# Editing a nanobody against a stress-response A/B barrel protein

The target is a bacterial stress-response A/B barrel domain-containing protein.

Target sequence: MLHHIVLFTWNDKVPAGHPAIAANELRQYAATLDGLVSYHCGPNAGHTPTAADFAVSAVFEDVAAWHAYDTADEHNRIRAEIFGPYVATRSVIQFDS

Starting nanobody, numbered sequentially along the chain: EVQLVESGGGLVKPGGSLRLSCAASGFTVSDVDMAWFRQAPGKEREFVSAITAGGITTYADSVKGRFTISRDNAKNSLYLQMNSLRAEDTAVYYCAAKVPVTPFWYLWYWGQGTLVTVSS

Folding the sequences together gives this model.
């Protein structure tokens, strides 16, 4: 199984409430996919100091399922419209389990 | 303007070979991750192969050992060498590129596709 974890920070243009909208967009998109074992995303819960504002934690059956997720037109729309205007930084890690 | 133009599709008999090309403009092929996808009639578009900017390649299980992804920086082009073709490889093949729009953000861009038909 392929684990895919992404951490984001927002720039100063992000509206209040936008992280919840972004999480909902991603969850709705993830619900349409095959080959997705688990998908979780959301804003920093605020329980401990961290540098990141938002995370995606996904598990795919294989790398082909991840490629399908990454390249889909709906994901591209979410990237362009929901995240792109507001993301300052992005870090990604992938590992096998 | 980012453009991707696939070519090299056609009719080939089972067991044959074909090389697909994807001419890129608006970015340098060695700077980005690129991929091939295919879509058979009545099916969803599926992953075939990818190459990272650093040159790491991946393949769908169904094509491993038969297909080879490569690029030519001088021609700014991506290639897919397809050997030992089977009827199930029949599809429209699409070239795709992960092009940065900021240092930390990207979009995927797609070509229009080239048809490969594997038939007796």
């Amino acid at each position: 199984m392929l684990h895919h974890i992404v951490l984001f920070t927002w720039n100063d243009k992000v509206p209040a409430g936008h992280p919840a909208i972004a999480a909902n967009e991603l969850r709705q998109y993830a619900a349409t996919l095959d080959g997705l074992v688990s998908y979780h995303c959301g804003p920093n819960a605020g329980h401990t100091p961290t540098a990141a504002d938002f995370a995606v934690s996904a598990v795919f059956e294989d790398v082909a399922a991840w490629h399908a997720y990454d390249t889909a037109d709906e994901h591209n729309r979410i990237r362009a419209e929901i995240f792109g205007p507001y993301v300052a930084t992005r870090s990604v890690i992938q590992f096998d389990s | 303007e980012v453009q991707l133009v696939e070519s090299g599709g056609g009719l080939v008999k089972p067991g044959g070979s074909l090389r697909l090309s994807c001419a890129a403009s608006g970015f340098t092929v060695s700077d980005v991750d690129m991929a091939w996808f295919r879509q058979a009639p009545g099916k969803e578009r599926e992953f075939v192969s990818a190459i990272t900017a650093g040159g790491i390649t991946t393949y769908a299980d169904s094509v491993k050992g038969r297909f080879t992804i490569s690029r030519d920086n001088a021609k700014n082009s991506l290639y897919l060498q397809m050997n030992s073709l089977r009827a199930e490889d029949t599809a429209v093949y699409y070239c795709a590129a992960k092009v940065p729009v900021t240092p930390f953000w990207y979009l995927w861009y797609w070509g229009q596709g080239t048809l490969v038909t594997v038939s007796s």

Every structure and every effect on binding described here is computed, not measured.

## Trial 1

Does Y106W, in the binder's CDR3, hurt or help binding?

Result: It is predicted to hurt greatly. In the parent (the best design so far), Y106 hydrogen-bonds to target D70 and rests against target R79 and R90. With tryptophan, the binder cannot be placed reliably. The missing hydroxyl or the larger ring may be responsible.

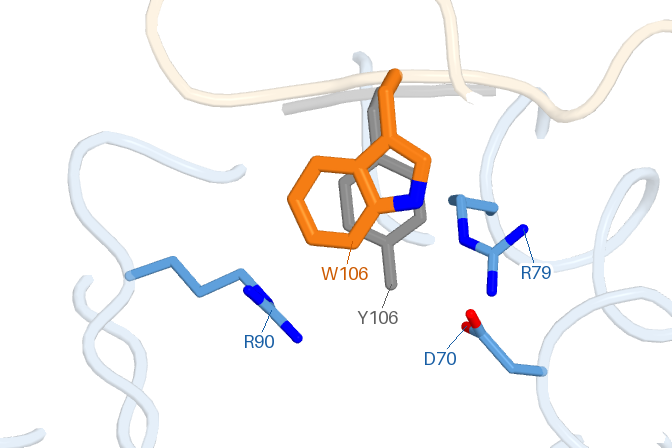
Y106W beside target D70, R79 and R90, with the old side chain gray, the new one orange and target residues blue. The close-ups each come from a single predicted structure, whose polar contacts are dashed; some don't hold up in repeat predictions, and the text doesn't count them.

## Trial 2

Does A50D, in CDR2, favour or disfavour binding?

Result: It disfavours predicted binding, so the parent stays. Either side chain only grazes target H67. Elsewhere, binder F47 loses contact with target A64, and binder W108 loses its hydrogen bond to the backbone of target D70. A carboxylate here may unsettle the neighbouring interface.

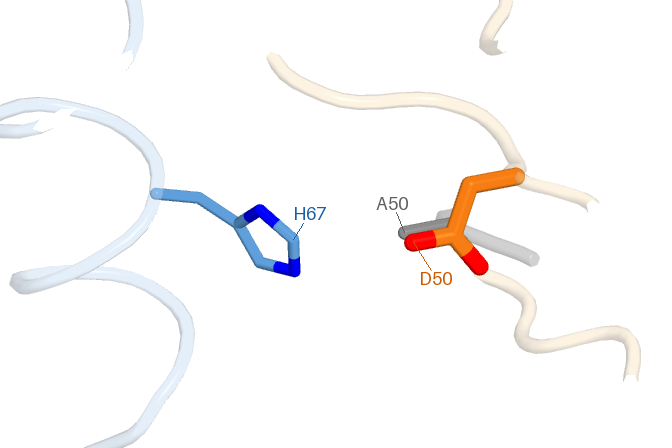
A50D beside target H67.

## Trial 3

What does W105G, in CDR3, do to affinity?

Result: It raises predicted affinity, and this design becomes the parent. W105 lies against target F8, R79, F83, G84, V87 and R90 and hydrogen-bonds to the R79 backbone, whereas glycine makes no lasting contact. Those losses do not explain a gain, but nearby shifts might: binder F104 now meets target R90, binder Y106 packs against target D70, and binder K98 no longer sits near the similarly charged R90.

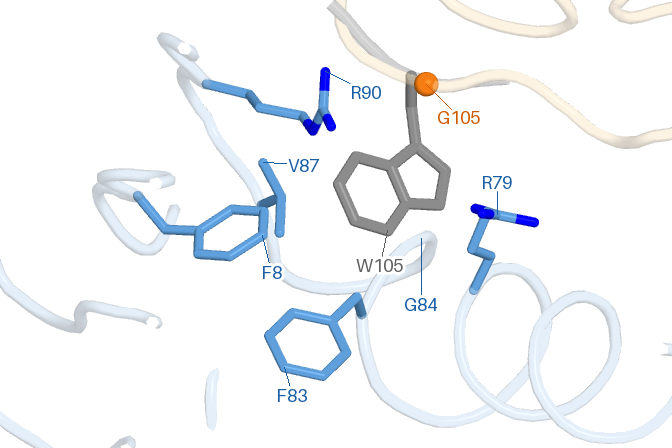
W105G among target F8, R79, F83, G84, V87 and R90.

## Trial 4

Does F104Y, in CDR3, strengthen or weaken the complex?

Result: It does neither in the model, and the parent stays. Both rings lie against A88, T89 and R90 on a target strand. The added hydroxyl finds no hydrogen-bond partner on the target.

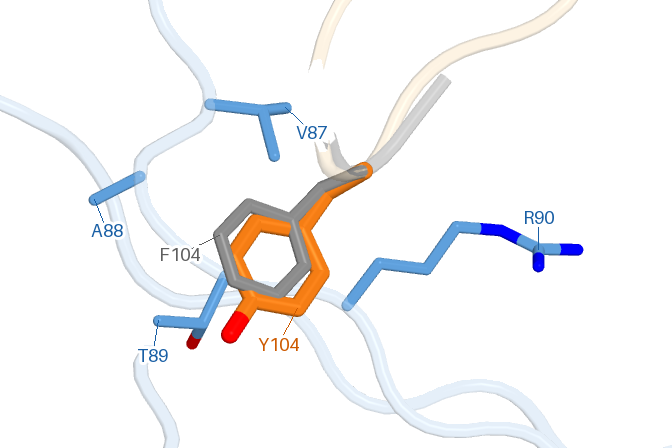
F104Y beside target V87, A88, T89 and R90.

## Trial 5

What is the likely effect of F104H?

Result: No real change in binding is predicted, so F104 remains. Histidine keeps the packing against target A88 and T89 and hydrogen-bonds to the A88 backbone, but gives up target R90. The gain and loss may cancel, or neither may matter much.

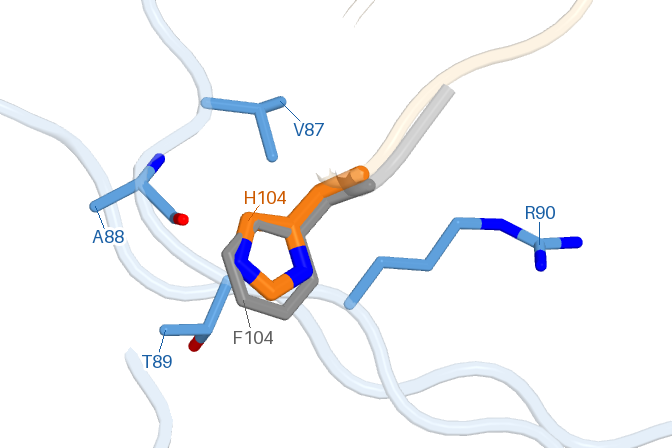
F104H beside target V87, A88, T89 and R90.

## Trial 6

Do the CDR3 edits F104P and L107S together hurt or help binding?

Result: They are predicted to hurt greatly, and neither is kept. Proline still touches target A88, T89 and R90, and adds V87. Serine trades leucine's packing against N76 and A80 on a target helix for a hydrogen bond to N76. Lost nonpolar contact or a loop constrained by proline could be the cause, but the pair cannot be separated here.

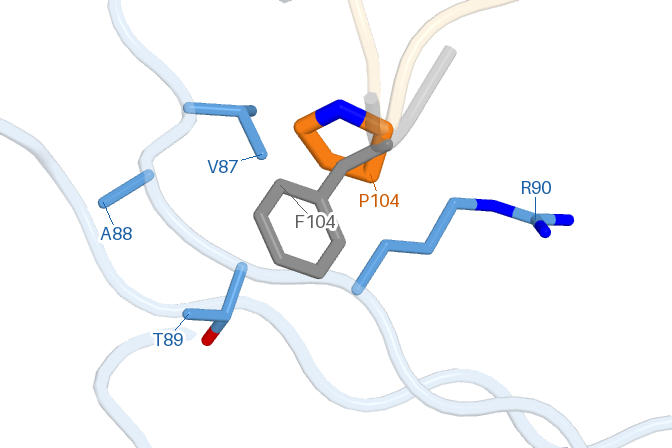
F104P beside target V87, A88, T89 and R90.

## Trial 7

Does W108Q, in CDR3, favour or disfavour binding?

Result: It strongly disfavours predicted binding and is dropped. W108 covers target D70 and T71 and hydrogen-bonds to D70, while its backbone bonds to target N76. Glutamine yields no dependable model of the complex. It can also donate a hydrogen bond, but probably cannot replace the broad, rigid ring.

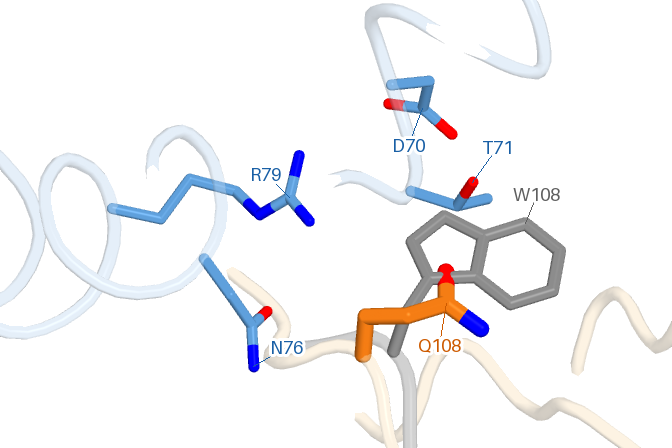
W108Q near target D70, T71, N76 and R79.

## Trial 8

What do T58H in CDR2 and F104G in CDR3 do to affinity?

Result: They leave predicted affinity about the same, and the parent stays. T58 brushes target V63 and H67, while histidine holds no stable contact. Glycine gives up the packing along target A88 to R90, only skimming R90. Unless the edits offset each other, the ring at 104 appears dispensable.

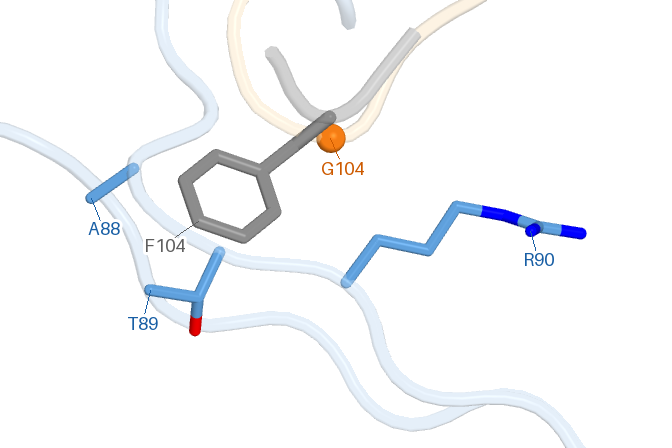
F104G beside target A88, T89 and R90.

## Trial 9

Does Y106L strengthen or weaken the complex?

Result: It greatly weakens the modelled complex, so Y106 stays. In this parent, tyrosine packs against and hydrogen-bonds to target D70 and R79, whereas leucine scarcely reaches R79. Binder F104 also loses its contacts with the target strand. Binder K98 gains a salt bridge to target D70 but approaches the positive R79 and R90. A purely nonpolar side chain seems poorly suited to this charged patch.

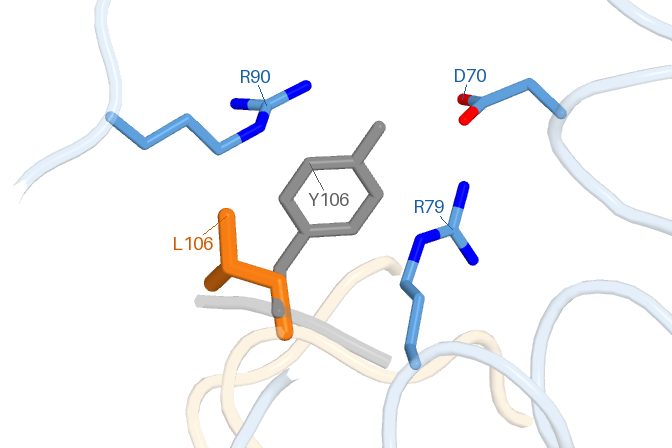
Y106L near target D70, R79 and R90.

## Trial 10

What is the likely effect of T102S with G105Y, both in CDR3?

Result: No real change in binding is expected, and neither edit is kept. Position 102 makes no lasting target contact either way. Tyrosine settles against target R79 and G84, while binder F104 loses target R90. Added packing at 105 brings no net benefit in this pair.

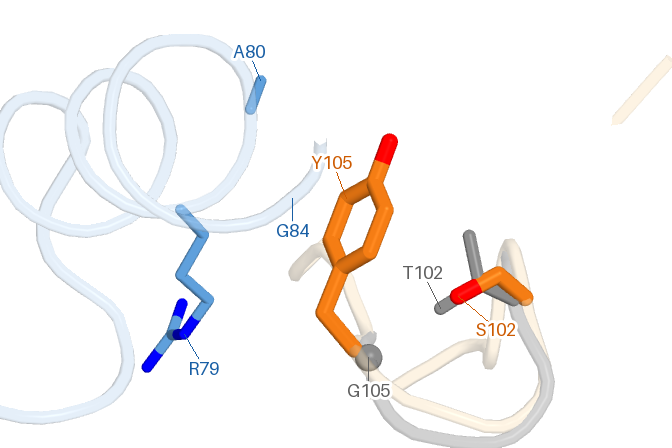
G105Y and T102S, shown with target R79, A80 and G84.

## Trial 11

Do T58S and Y106R together hurt or help binding?

Result: They are predicted to hurt greatly, and the parent stays. T58 only brushes target V63 and H67, while Y106 bonds to target D70 and R79. The edited binder has no reliable placement. Arginine might be repelled by target R79 and R90, and the earlier losses at 106 make it the likelier cause, though this trial does not isolate it.

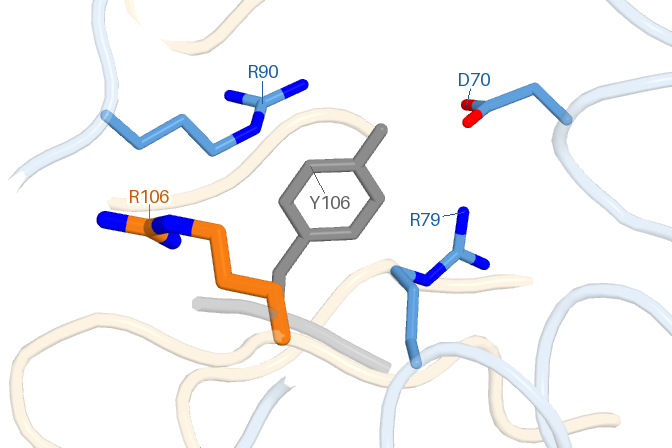
Y106R near target D70, R79 and R90.

## Trial 12

Does W108L favour or disfavour binding?

Result: It strongly disfavours predicted binding and is dropped. The modelled complex is too uncertain to show new contacts. Leucine cannot supply tryptophan's side-chain hydrogen bond to target D70 and offers less surface to target T71, so hydrophobicity alone seems insufficient.

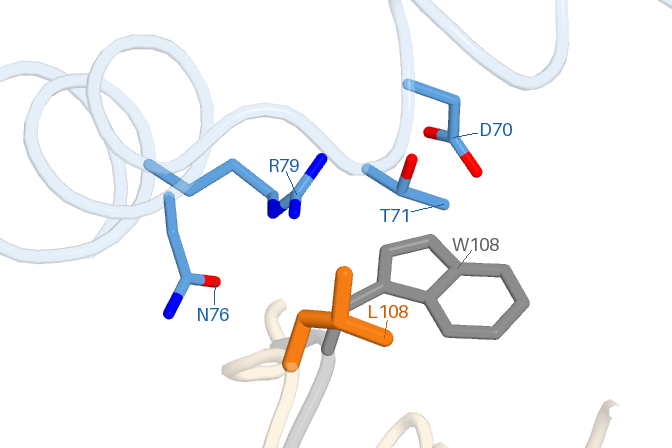
W108L near target D70, T71, N76 and R79.

## Trial 13

What does F104W do to affinity?

Result: It leaves computed affinity essentially unchanged, and F104 remains. Tryptophan retains the packing against target A88, T89 and R90 and adds a hydrogen bond to the A88 backbone. That bond may merely replace one made with water.

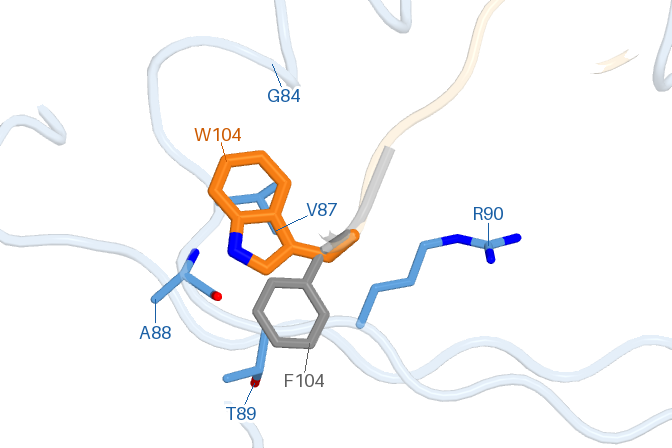
F104W beside target G84, V87, A88, T89 and R90.

## Trial 14

Does W108F strengthen or weaken the complex?

Result: It greatly weakens the modelled complex, so W108 stays. No trustworthy arrangement emerges to compare with the parent's contacts at target D70, T71 and N76. Phenylalanine is aromatic but smaller, and lacks the ring NH. Taken with glutamine and leucine, it suggests that this site needs both a broad ring and a hydrogen-bond donor.

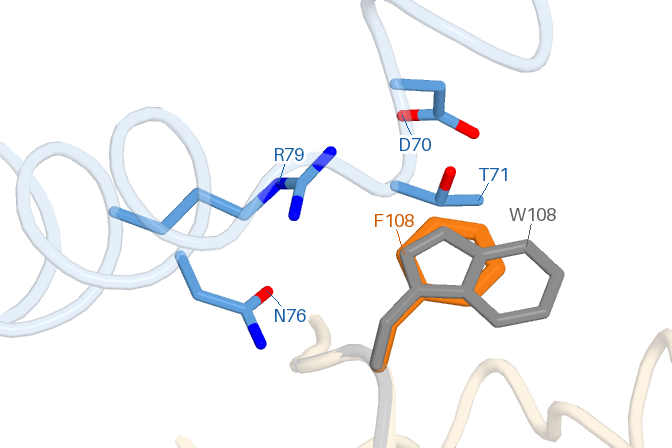
W108F near target D70, T71, N76 and R79.

## Trial 15

What is the likely effect of G105N?

Result: A gain in binding is predicted, and this design becomes the parent. Where glycine has no lasting contact, asparagine hydrogen-bonds to the backbone of target R79. The original tryptophan also bonds there, so asparagine may recover a useful interaction without the bulk.

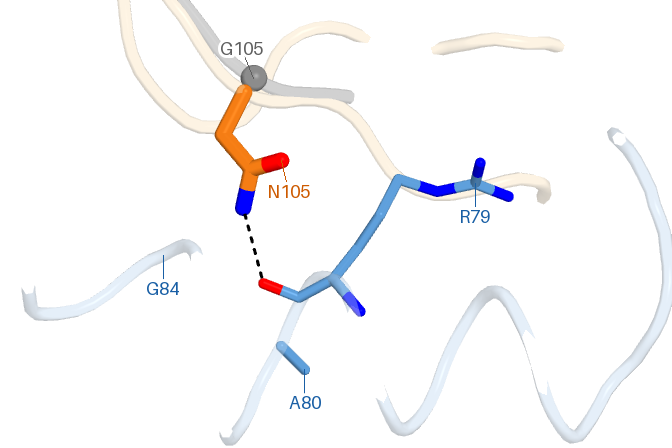
G105N beside target R79, A80 and G84.

## Trial 16

Do T58D and F104H together hurt or help binding?

Result: They are predicted to help, and both carry forward. Like T58 in this parent, aspartate touches target V63 and hydrogen-bonds to target H67. Histidine at 104 again trades contact with target R90 for a bond to the A88 backbone, and binder framework residue F37 gains contact with target A68. F104H alone is neutral in an earlier parent, which hints that the carboxylate suits H67, but T58D is not tested alone.

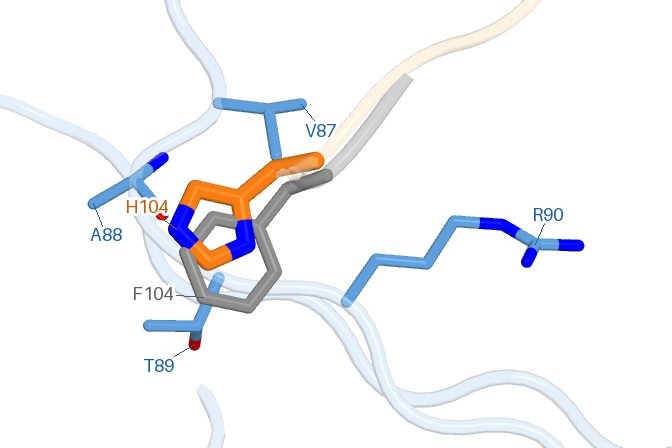
F104H beside target V87, A88, T89 and R90.

## Trial 17

Do T52N in CDR2 and H104G in CDR3 favour or disfavour binding?

Result: They favour predicted binding, and both are kept. Position 52 has no stable target contact before or after. Glycine loses histidine's packing and its bond to target A88, and only skims target F8 and V87 to R90. Meanwhile, binder D58 gains packing against target H67, and binder N105 against target G84. A more flexible loop may settle better, but neither edit can be credited alone.

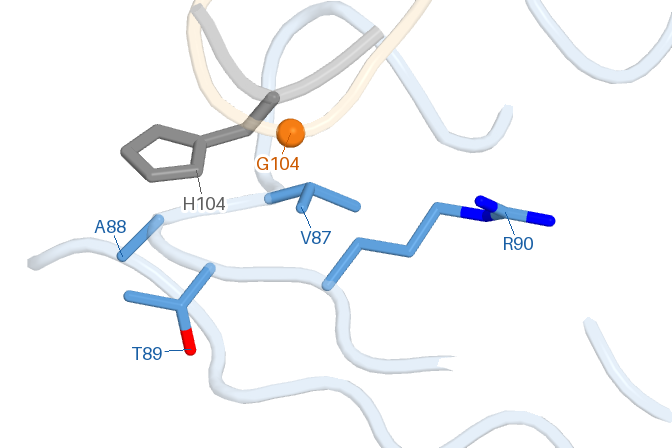
H104G beside target V87, A88, T89 and R90.

## The final design and what the target wants

The best design comes from trial 17. It carries T52N, T58D, F104G and W105N relative to the start and is predicted to bind far better, with a confidently modelled interface.

Final sequence: EVQLVESGGGLVKPGGSLRLSCAASGFTVSDVDMAWFRQAPGKEREFVSAINAGGITDYADSVKGRFTISRDNAKNSLYLQMNSLRAEDTAVYYCAAKVPVTPGNYLWYWGQGTLVTVSS

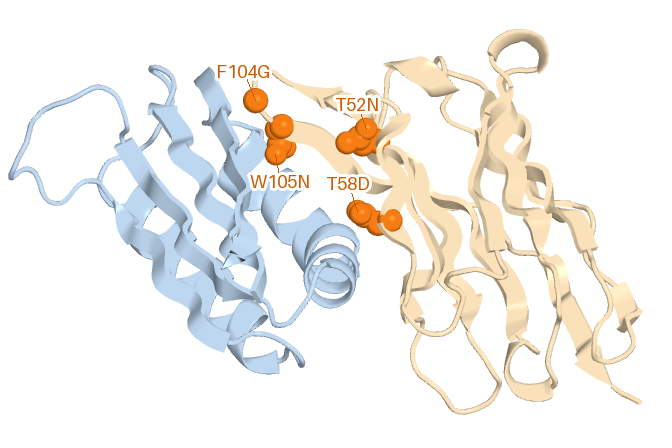
The final complex, with the target pale blue, the binder pale orange and side chains that differ from the start as orange spheres.

Above all, the predictions favour binder Y106 and W108, aromatic side chains that also form hydrogen bonds. Y106 engages target D70 and R79, while W108 engages target D70, T71 and N76. Between them, binder L107 covers target N76 and A80 and is probably worth keeping, though it changes only in a paired trial.

The binder's framework adds support that no edit tests: F37, F47 and W110 lie along the target helix from A64 to T71, and R45 forms a salt bridge with target D73.

At binder position 105, the predictions favour a compact asparagine that bonds to the target backbone. Aspartate at 58, facing target H67, belongs to a favourable pair of edits. Position 104 accepts several rings or glycine, so extra contact with the target strand appears to earn little.

The predictions argue against replacing binder Y106 or W108, even with the other aromatics tried, and against aspartate at 50, tryptophan at 105, or F104P combined with L107S.